# Mutating a minibinder against replication protein A

The target is replication protein A from Methanococcus maripaludis, a protein that binds single-stranded DNA. The sequence used here may cover just one domain.

Target sequence: MNYKISELMPNLSGTINAEVVAAYPKKEFSRKDGTKGQLKSLFLKDDTGSIRGTLWNELADFEVKKGDIAEVSGYVKQGYSGLEISVDNIGIIEKSLEHHHHHH

The binding site spans several strands and their loops, mixing aromatic side chains with charged ones, especially lysines. Facing it is an 81-residue minibinder, which uses helices 3 and 4 and nearby loops.

Starting binder sequence: SKEEILEKIEEIVEEEDVEEAKEVVLELLNYFEEERGFEEGSEEWTESVFYRNMLEYGEDEEDLREGFRMAKKFFLYLLNQ

A model of the two together, with the target as the first chain:
């Protein structure tokens, strides 16, 4: 069940098909209890809008590049600057030329 | 002052020069981080990292303008806590 970004609502779990406007470098962090985490932020758009997405922990190792068309599934929440999606699954529908450049 | 910060926040979307708008966003990121800090791994920290990355890696003006509008909302939230 795919949504357009403009159709998303807080507390919806759903899937969008979006262009990756940006896939920022993986960022590691430490929690107060000493455990480690990591994330990779995505800037995503379709023909109806834009949304920030976050790949948490092991998903932050997923290879995604600017220009990819991705199928992104996750939980939508109300963030400080609007809706955002916490990604639980991602797949590449169409790879950008940058993907092919870095195949090995 | 709060009023001076609010004027800079409005400048983010009003500034026609993309590089000048980026500088305003950076100044505000630094200001709020210094004034209150962001707990590493928190939602506020995560969003601040997103905007810092946008400033460093962003290339397309239309996409940057959308990011500036998002950053404005984030800063307004921070200002009104």
């Amino acid at each position: 069940m795919n949504y357009k970004i403009s159709e998303l609502m807080p507390n919806l779990s759903g899937t969008i098909n979006a262009e990756v406007v940006a896939a920022y470098p993986k960022k590691e962090f430490s929690r107060k209890d000493g455990t480690k985490g990591q994330l990779k932020s995505l800037f995503l758009k379709d023909d109806t809008g834009s949304i920030r997405g976050t790949l948490w922990n092991e998903l932050a190792d997923f290879e995604v590049k600017k220009g990819d068309i991705a199928e992104v599934s996750g939980y939508v929440k109300q963030g400080y600057s609007g809706l955002e999606i916490s990604v639980d699954n991602i797949g590449i529908i169409e790879k950008s030329l940058e993907h092919h450049h870095h195949h090995h | 002052s709060k009023e001076e910060i609010l004027e800079k926040i409005e400048e983010i979307v009003e500034e026609e020069d993309v590089e000048e708008a980026k500088e305003v966003v950076l100044e505000l990121l630094n200001y709020f981080e210094e004034e209150r800090g962001f707990e590493e791994g928190s939602e506020e920290w995560t969003e601040s990292v997103f905007y810092r990355n946008m400033l460093e890696y962003g290339e397309d003006e239309e996409d940057l303008r959308e990011g500036f509008r998002m950053a404005k909302k984030f800063f307004l939230y921070l200002l009104n806590q």

All structures and effects here come from a computer model's assessment of the interface, not from measurement. Each candidate makes one mutation in the parent sequence, meaning the best binder so far, and is compared with it.

## N53L

Problem: What happens when leucine replaces a polar asparagine in helix 3?

Solution: N53L is predicted to impair binding. Either residue rests against target Y24, so the extra hydrophobicity brings no new partner. Binder W45 also loses contact with target K27, which may contribute. The parent sequence stays.

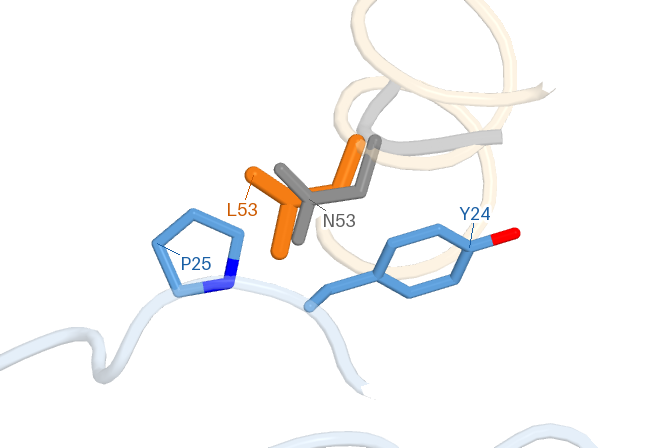
N53L beside target Y24 and P25, with the old side chain gray, the new one orange and target residues blue. Dashes in these pictures mark polar contacts in a single prediction; the text goes by what most predictions agree on, which may be fewer bonds.

## E39D

Problem: Does shortening an acidic loop residue matter?

Solution: Predicted binding is about the same with E39D. Aspartate keeps glutamate's contact with target K32 and adds a salt bridge to it. A charge pair between loops may be worth little when water competes for both partners. The mutation is not kept.

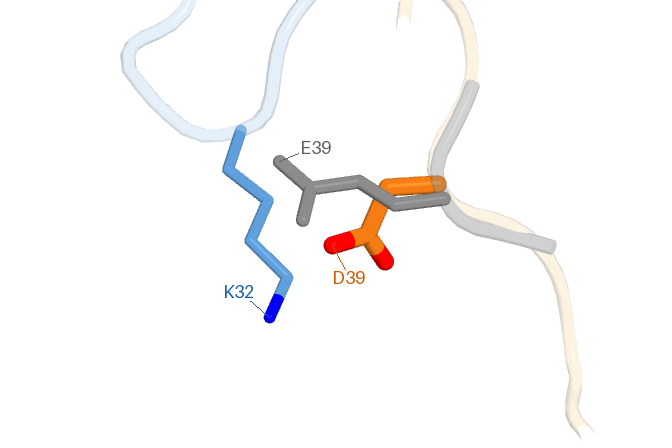
E39D with target K32.

## V49I

Problem: What does one more carbon do at this helix 3 position?

Solution: V49I leaves predicted binding essentially unchanged. Valine only grazes target K27, whereas isoleucine settles against it. Elsewhere, binder E66 loses contact with target S50. The added packing yields no net benefit, and valine remains.

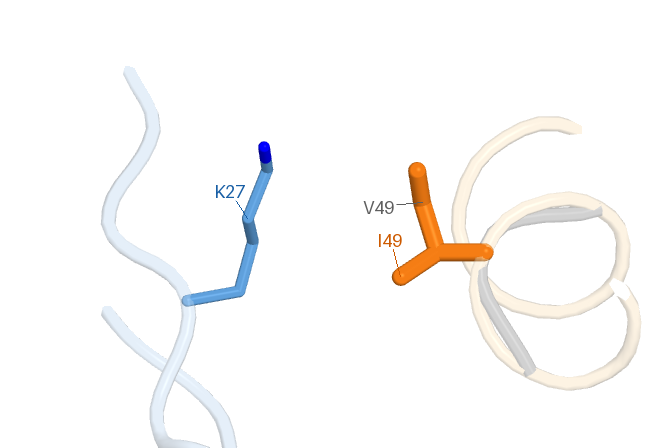
V49I next to target K27.

## W45V

Problem: How does the binder fare with valine in place of a helix 3 tryptophan?

Solution: W45V is predicted to impair binding severely and is dropped. Tryptophan lies against target K27 and F29, while valine touches target W56 instead. Binder E40, T46 and E47 also lose contacts, although binder Y77 gains a hydrogen bond to target Y80. The broad ring probably covers a surface that valine cannot span.

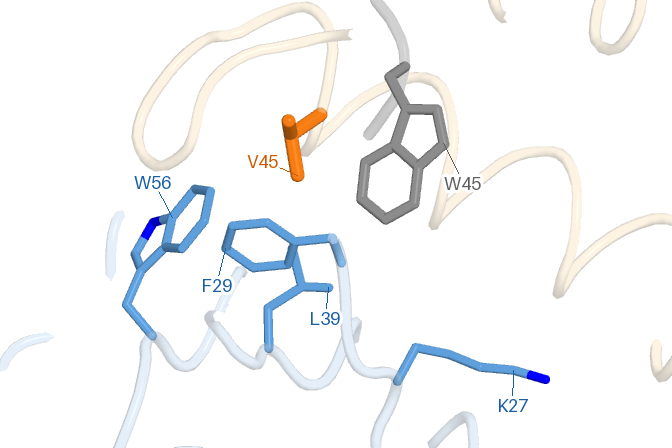
W45V among target K27, F29, L39 and W56.

## E40K

Problem: What follows from reversing a charge in the loop before helix 3?

Solution: E40K has little effect on predicted binding. Lysine still leans on target F29 but lacks glutamate's hydrogen bond to the backbone of target S30. That bond seems dispensable, or else packing shifts elsewhere offset its loss. The parent sequence is retained.

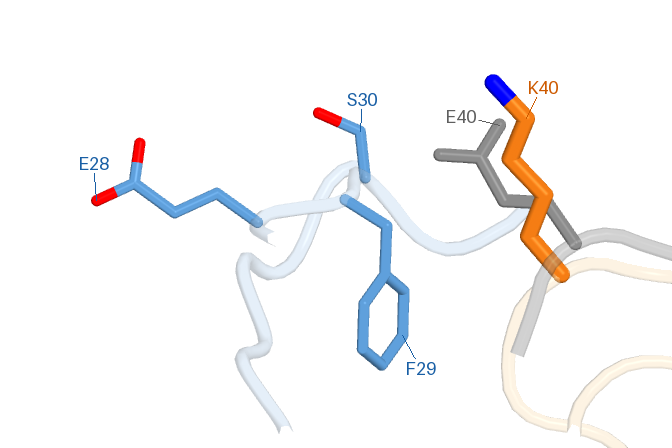
E40K near target E28, F29 and S30.

## Y51N

Problem: Does a small amide behave differently from tyrosine here in helix 3?

Solution: Y51N is predicted to bind about as well as the parent sequence and is not adopted. Tyrosine's hydrogen bond to target S81 disappears, and asparagine finds no lasting partner. New hydrogen bonds from binder E47, M70 and F74 to the target's Y80 and S81 loop may compensate.

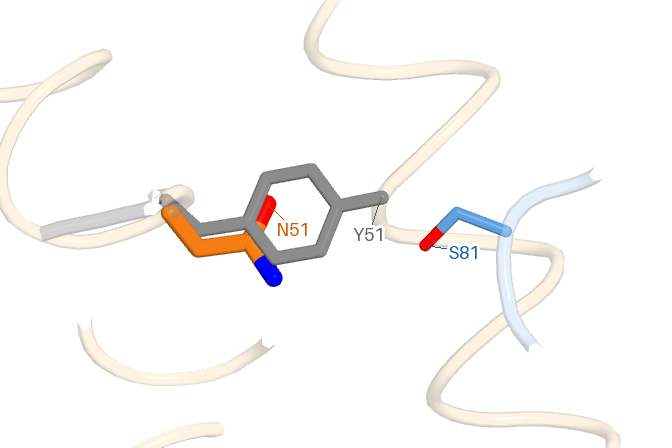
Y51N with target S81.

## F50A

Problem: What if a helix 3 phenylalanine is trimmed to alanine?

Solution: The model predicts that F50A greatly impairs binding, so phenylalanine stays. Its ring sits against target Y24, F43 and R52, and a methyl group presumably leaves that space unfilled. This candidate cannot be placed reliably on the target, so its new contacts are unknown.

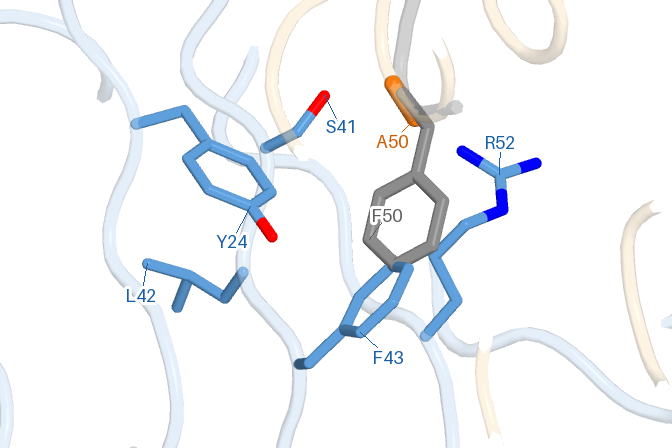
F50A with target Y24, S41, L42, F43 and R52.

## F50H

Problem: How does histidine, another aromatic residue, do at the same position?

Solution: F50H is also expected to impair binding sharply and is discarded. Histidine keeps contact with target Y24 and R52 but loses target F43, and binder T46 and E66 lose packing too. Together with the alanine result, this suggests the site needs a large, nonpolar ring.

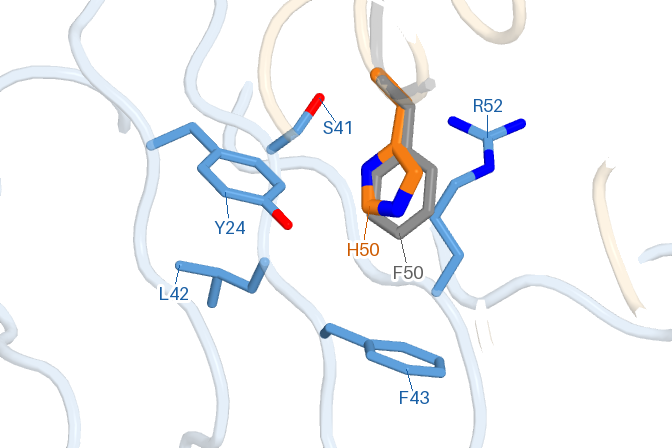
F50H with target Y24, S41, L42, F43 and R52.

## E40A

Problem: What happens if the loop glutamate is cut back to alanine?

Solution: Predicted binding holds steady with E40A. Even alanine reaches target F29, though the hydrogen bond to the target S30 backbone is gone. As with lysine, the acidic group appears optional. The parent sequence is unchanged.

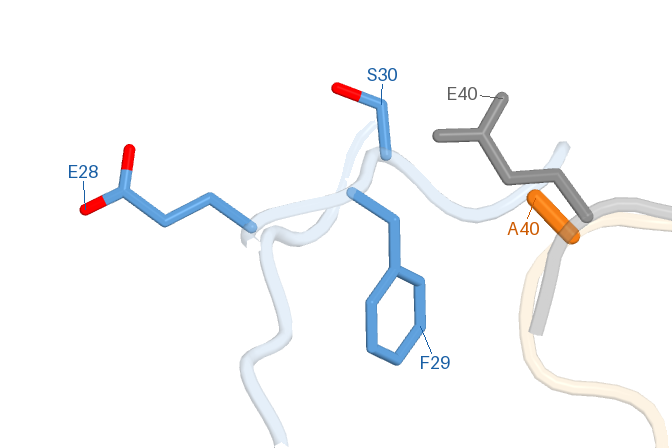
E40A near target E28, F29 and S30.

## M54Y

Problem: What comes of exchanging a flexible methionine in helix 3 for tyrosine?

Solution: M54Y is predicted to impair binding by a wide margin and is rejected. Methionine just brushes target Y24, and tyrosine makes only glancing contact with target Y24 and F43. Meanwhile, binder F50 loses its packing against target F43, and binder E47 against target R52. The rigid ring may disturb its neighbors, despite added contacts from binder M70.

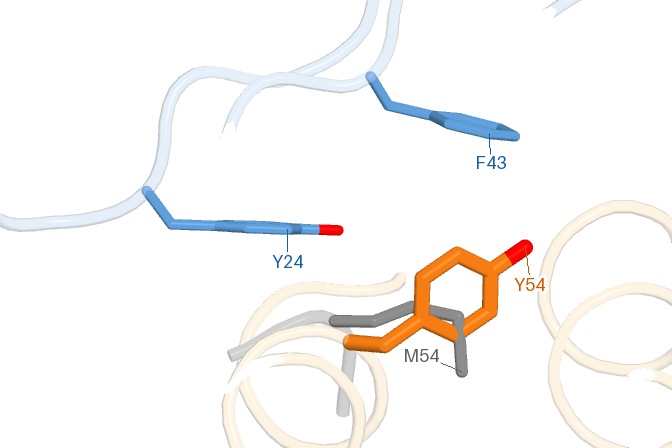
M54Y beside target Y24 and F43.

## Y51L

Problem: How does nonpolar leucine compare with tyrosine at this helix 3 position?

Solution: Y51L makes no appreciable difference to predicted binding. Leucine gives up the hydrogen bond to target S81 and has no consistent target contact. Binder M70 now meets S81, and binder F74 forms a backbone hydrogen bond with target Y80, possibly making up the loss. Tyrosine is kept.

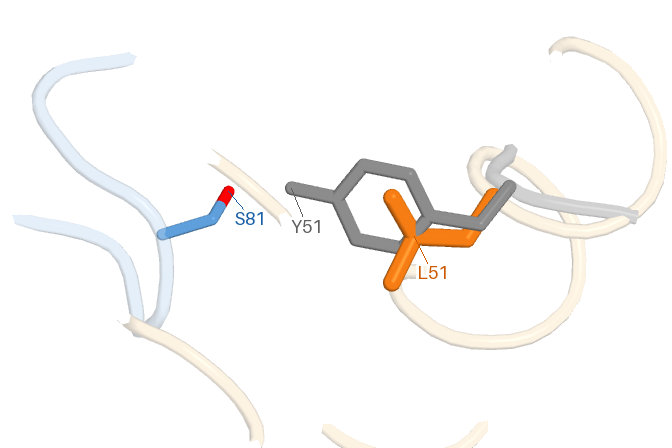
Y51L with target S81.

## M70Q

Problem: What does a polar glutamine do in place of a helix 4 methionine?

Solution: With M70Q, modelled binding stays level. Methionine's contact with target F43 gives way to a hydrogen bond with target R52 and packing against target S81. Binder Y51 also bonds to R52, while binder E47 loses some contacts and binder F50 leaves F43. These trades appear to cancel, and the mutation is set aside.

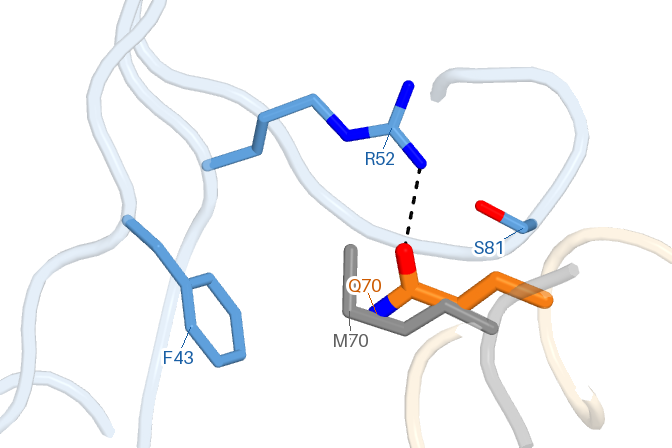
M70Q among target F43, R52 and S81.

## D63V

Problem: What is the effect of swapping a charged aspartate in helix 4 for valine?

Solution: D63V is predicted to improve binding and becomes part of the parent sequence. Aspartate touches target V21 and forms a salt bridge with target K45. Valine keeps V21 and adds target F43, while binder E62 takes over the bridge to K45. Binder M70 also gains contacts with target S81. The likely benefit is a better match to a hydrophobic patch, with the nearby lysine still paired.

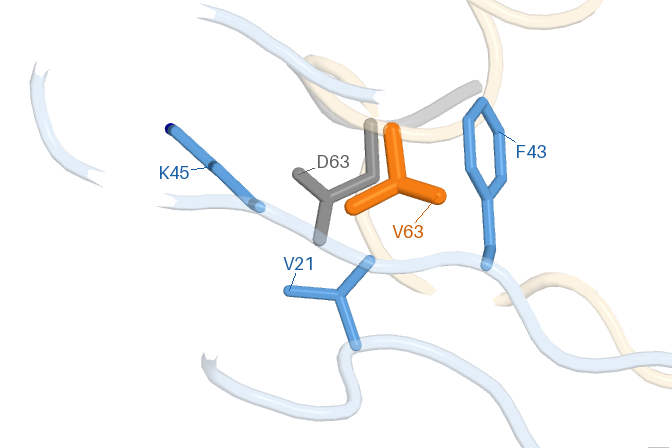
D63V among target V21, F43 and K45.

## E40Q

Problem: Does it matter if the loop glutamate keeps its shape but loses its charge?

Solution: E40Q is neutral for predicted binding and is not carried forward. Glutamine preserves the contact with target F29 and the hydrogen bond to the target S30 backbone, though it no longer packs against S30. Elsewhere, binder E39 loses its salt bridge to target K32 as binder E43 gains one to target R52.

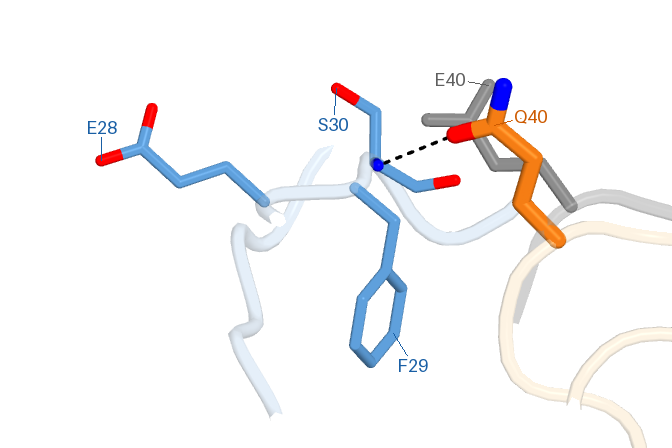
E40Q near target E28, F29 and S30.

## G58S

Problem: What happens when a glycine between helices 3 and 4 becomes serine?

Solution: The model expects G58S to improve binding, and it joins D63V in the parent sequence. Glycine has no stable target contact, whereas serine hydrogen-bonds to target Y24, a residue already touched by binder F50, N53 and Y57. The new bond plausibly secures this cluster, and serine may also make the loop less flexible.

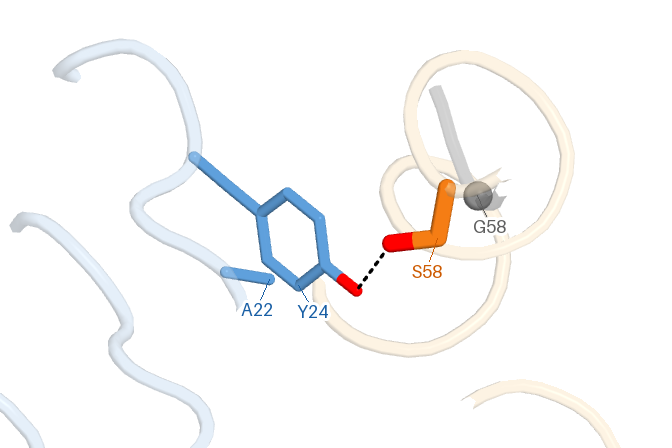
G58S beside target A22 and Y24.

## E40K revisited

Problem: Does this loop charge reversal act differently in the current parent sequence?

Solution: E40K again leaves predicted binding about where it was. Lysine holds on to target F29 but loses both packing and hydrogen bonding with target S30. Added packing by binder W45, V49 and M70 may balance this. Glutamate remains.

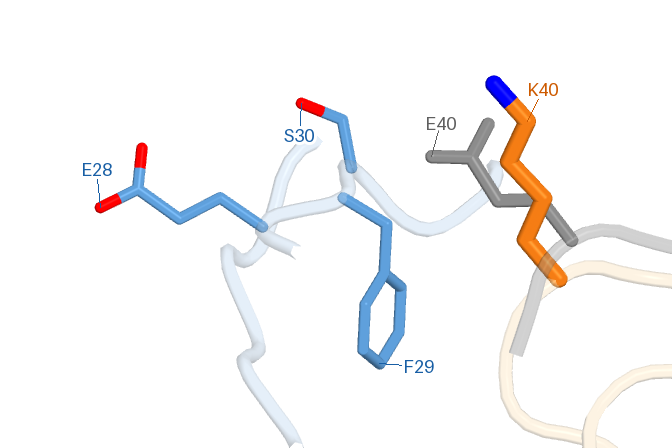
E40K in the updated binder, near target E28, F29 and S30.

## N53Q

Problem: What does lengthening this helix 3 amide by one carbon do?

Solution: No clear change in binding is predicted for N53Q. Glutamine stays against target Y24 and adds a hydrogen bond to the backbone of target P25, while binder E39 loses its salt bridge to target K32. Compared with leucine, the result suggests that an amide suits this position. Asparagine is retained.

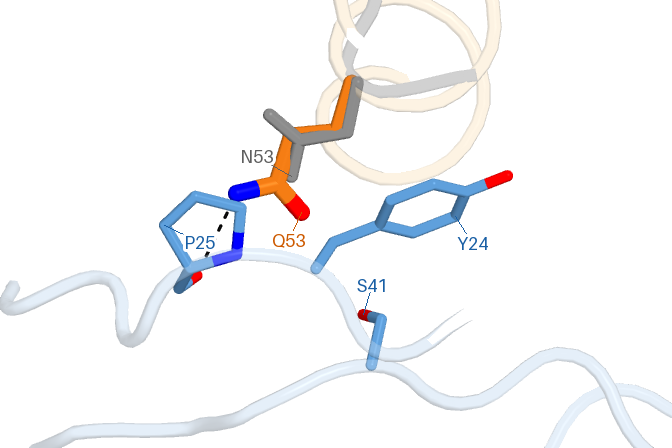
N53Q with target Y24, P25 and S41.

## Y51V

Problem: How does valine fare where asparagine and leucine have been tried?

Solution: Y51V is predicted to impair binding and is not kept. Valine loses the hydrogen bond to target S81, but so do both tolerated replacements, so that alone is no explanation. Here binder E47 also loses packing with target R52 and a hydrogen bond to the target Y80 backbone. Valine branches close to the backbone and may unsettle helix 3, although the parent sequence also differs from those earlier tests.

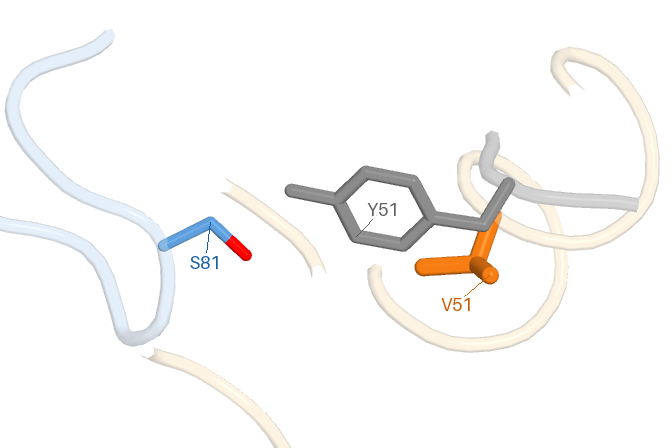
Y51V with target S81.

## The resulting design

The best design carries D63V and G58S. It is predicted to bind better than the starting binder, and its interface is modelled with confidence.

Final binder sequence: SKEEILEKIEEIVEEEDVEEAKEVVLELLNYFEEERGFEEGSEEWTESVFYRNMLEYSEDEEVLREGFRMAKKFFLYLLNQ

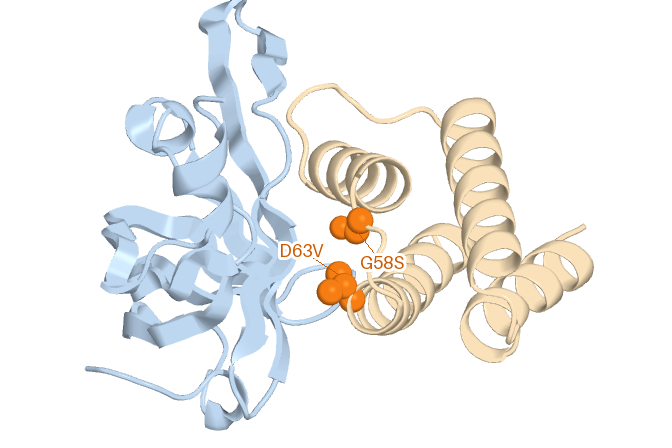
The whole final complex, with the target pale blue, the binder pale orange and the side chains changed by D63V and G58S as orange spheres.

## What this target wants from a binder

The predictions favor two large aromatic anchors on binder helix 3: W45 against target K27 and F29, and F50 against target Y24, F43 and R52. Around them, they favor a small hydrophobic residue at binder position 63, covering target V21 and F43, and a small hydrogen-bonding residue at 58, reaching target Y24. Acidic binder residues, including E43, E47 and E62, pair with target K77, R52 and K45, though no mutation tests those three directly.

Elsewhere the modelled binder is more permissive. Position 40 accepts acidic, basic, neutral and small side chains, 53 accepts either amide, and 51 accepts tyrosine, asparagine or leucine. An extra contact does not guarantee better predicted binding, as E39D, V49I and N53Q show.

The changes the predictions disfavor most are shrinking either aromatic anchor, putting a polar ring at binder position 50 and placing tyrosine at 54. Leucine at 53 and valine at 51 carry smaller predicted costs and are also best avoided.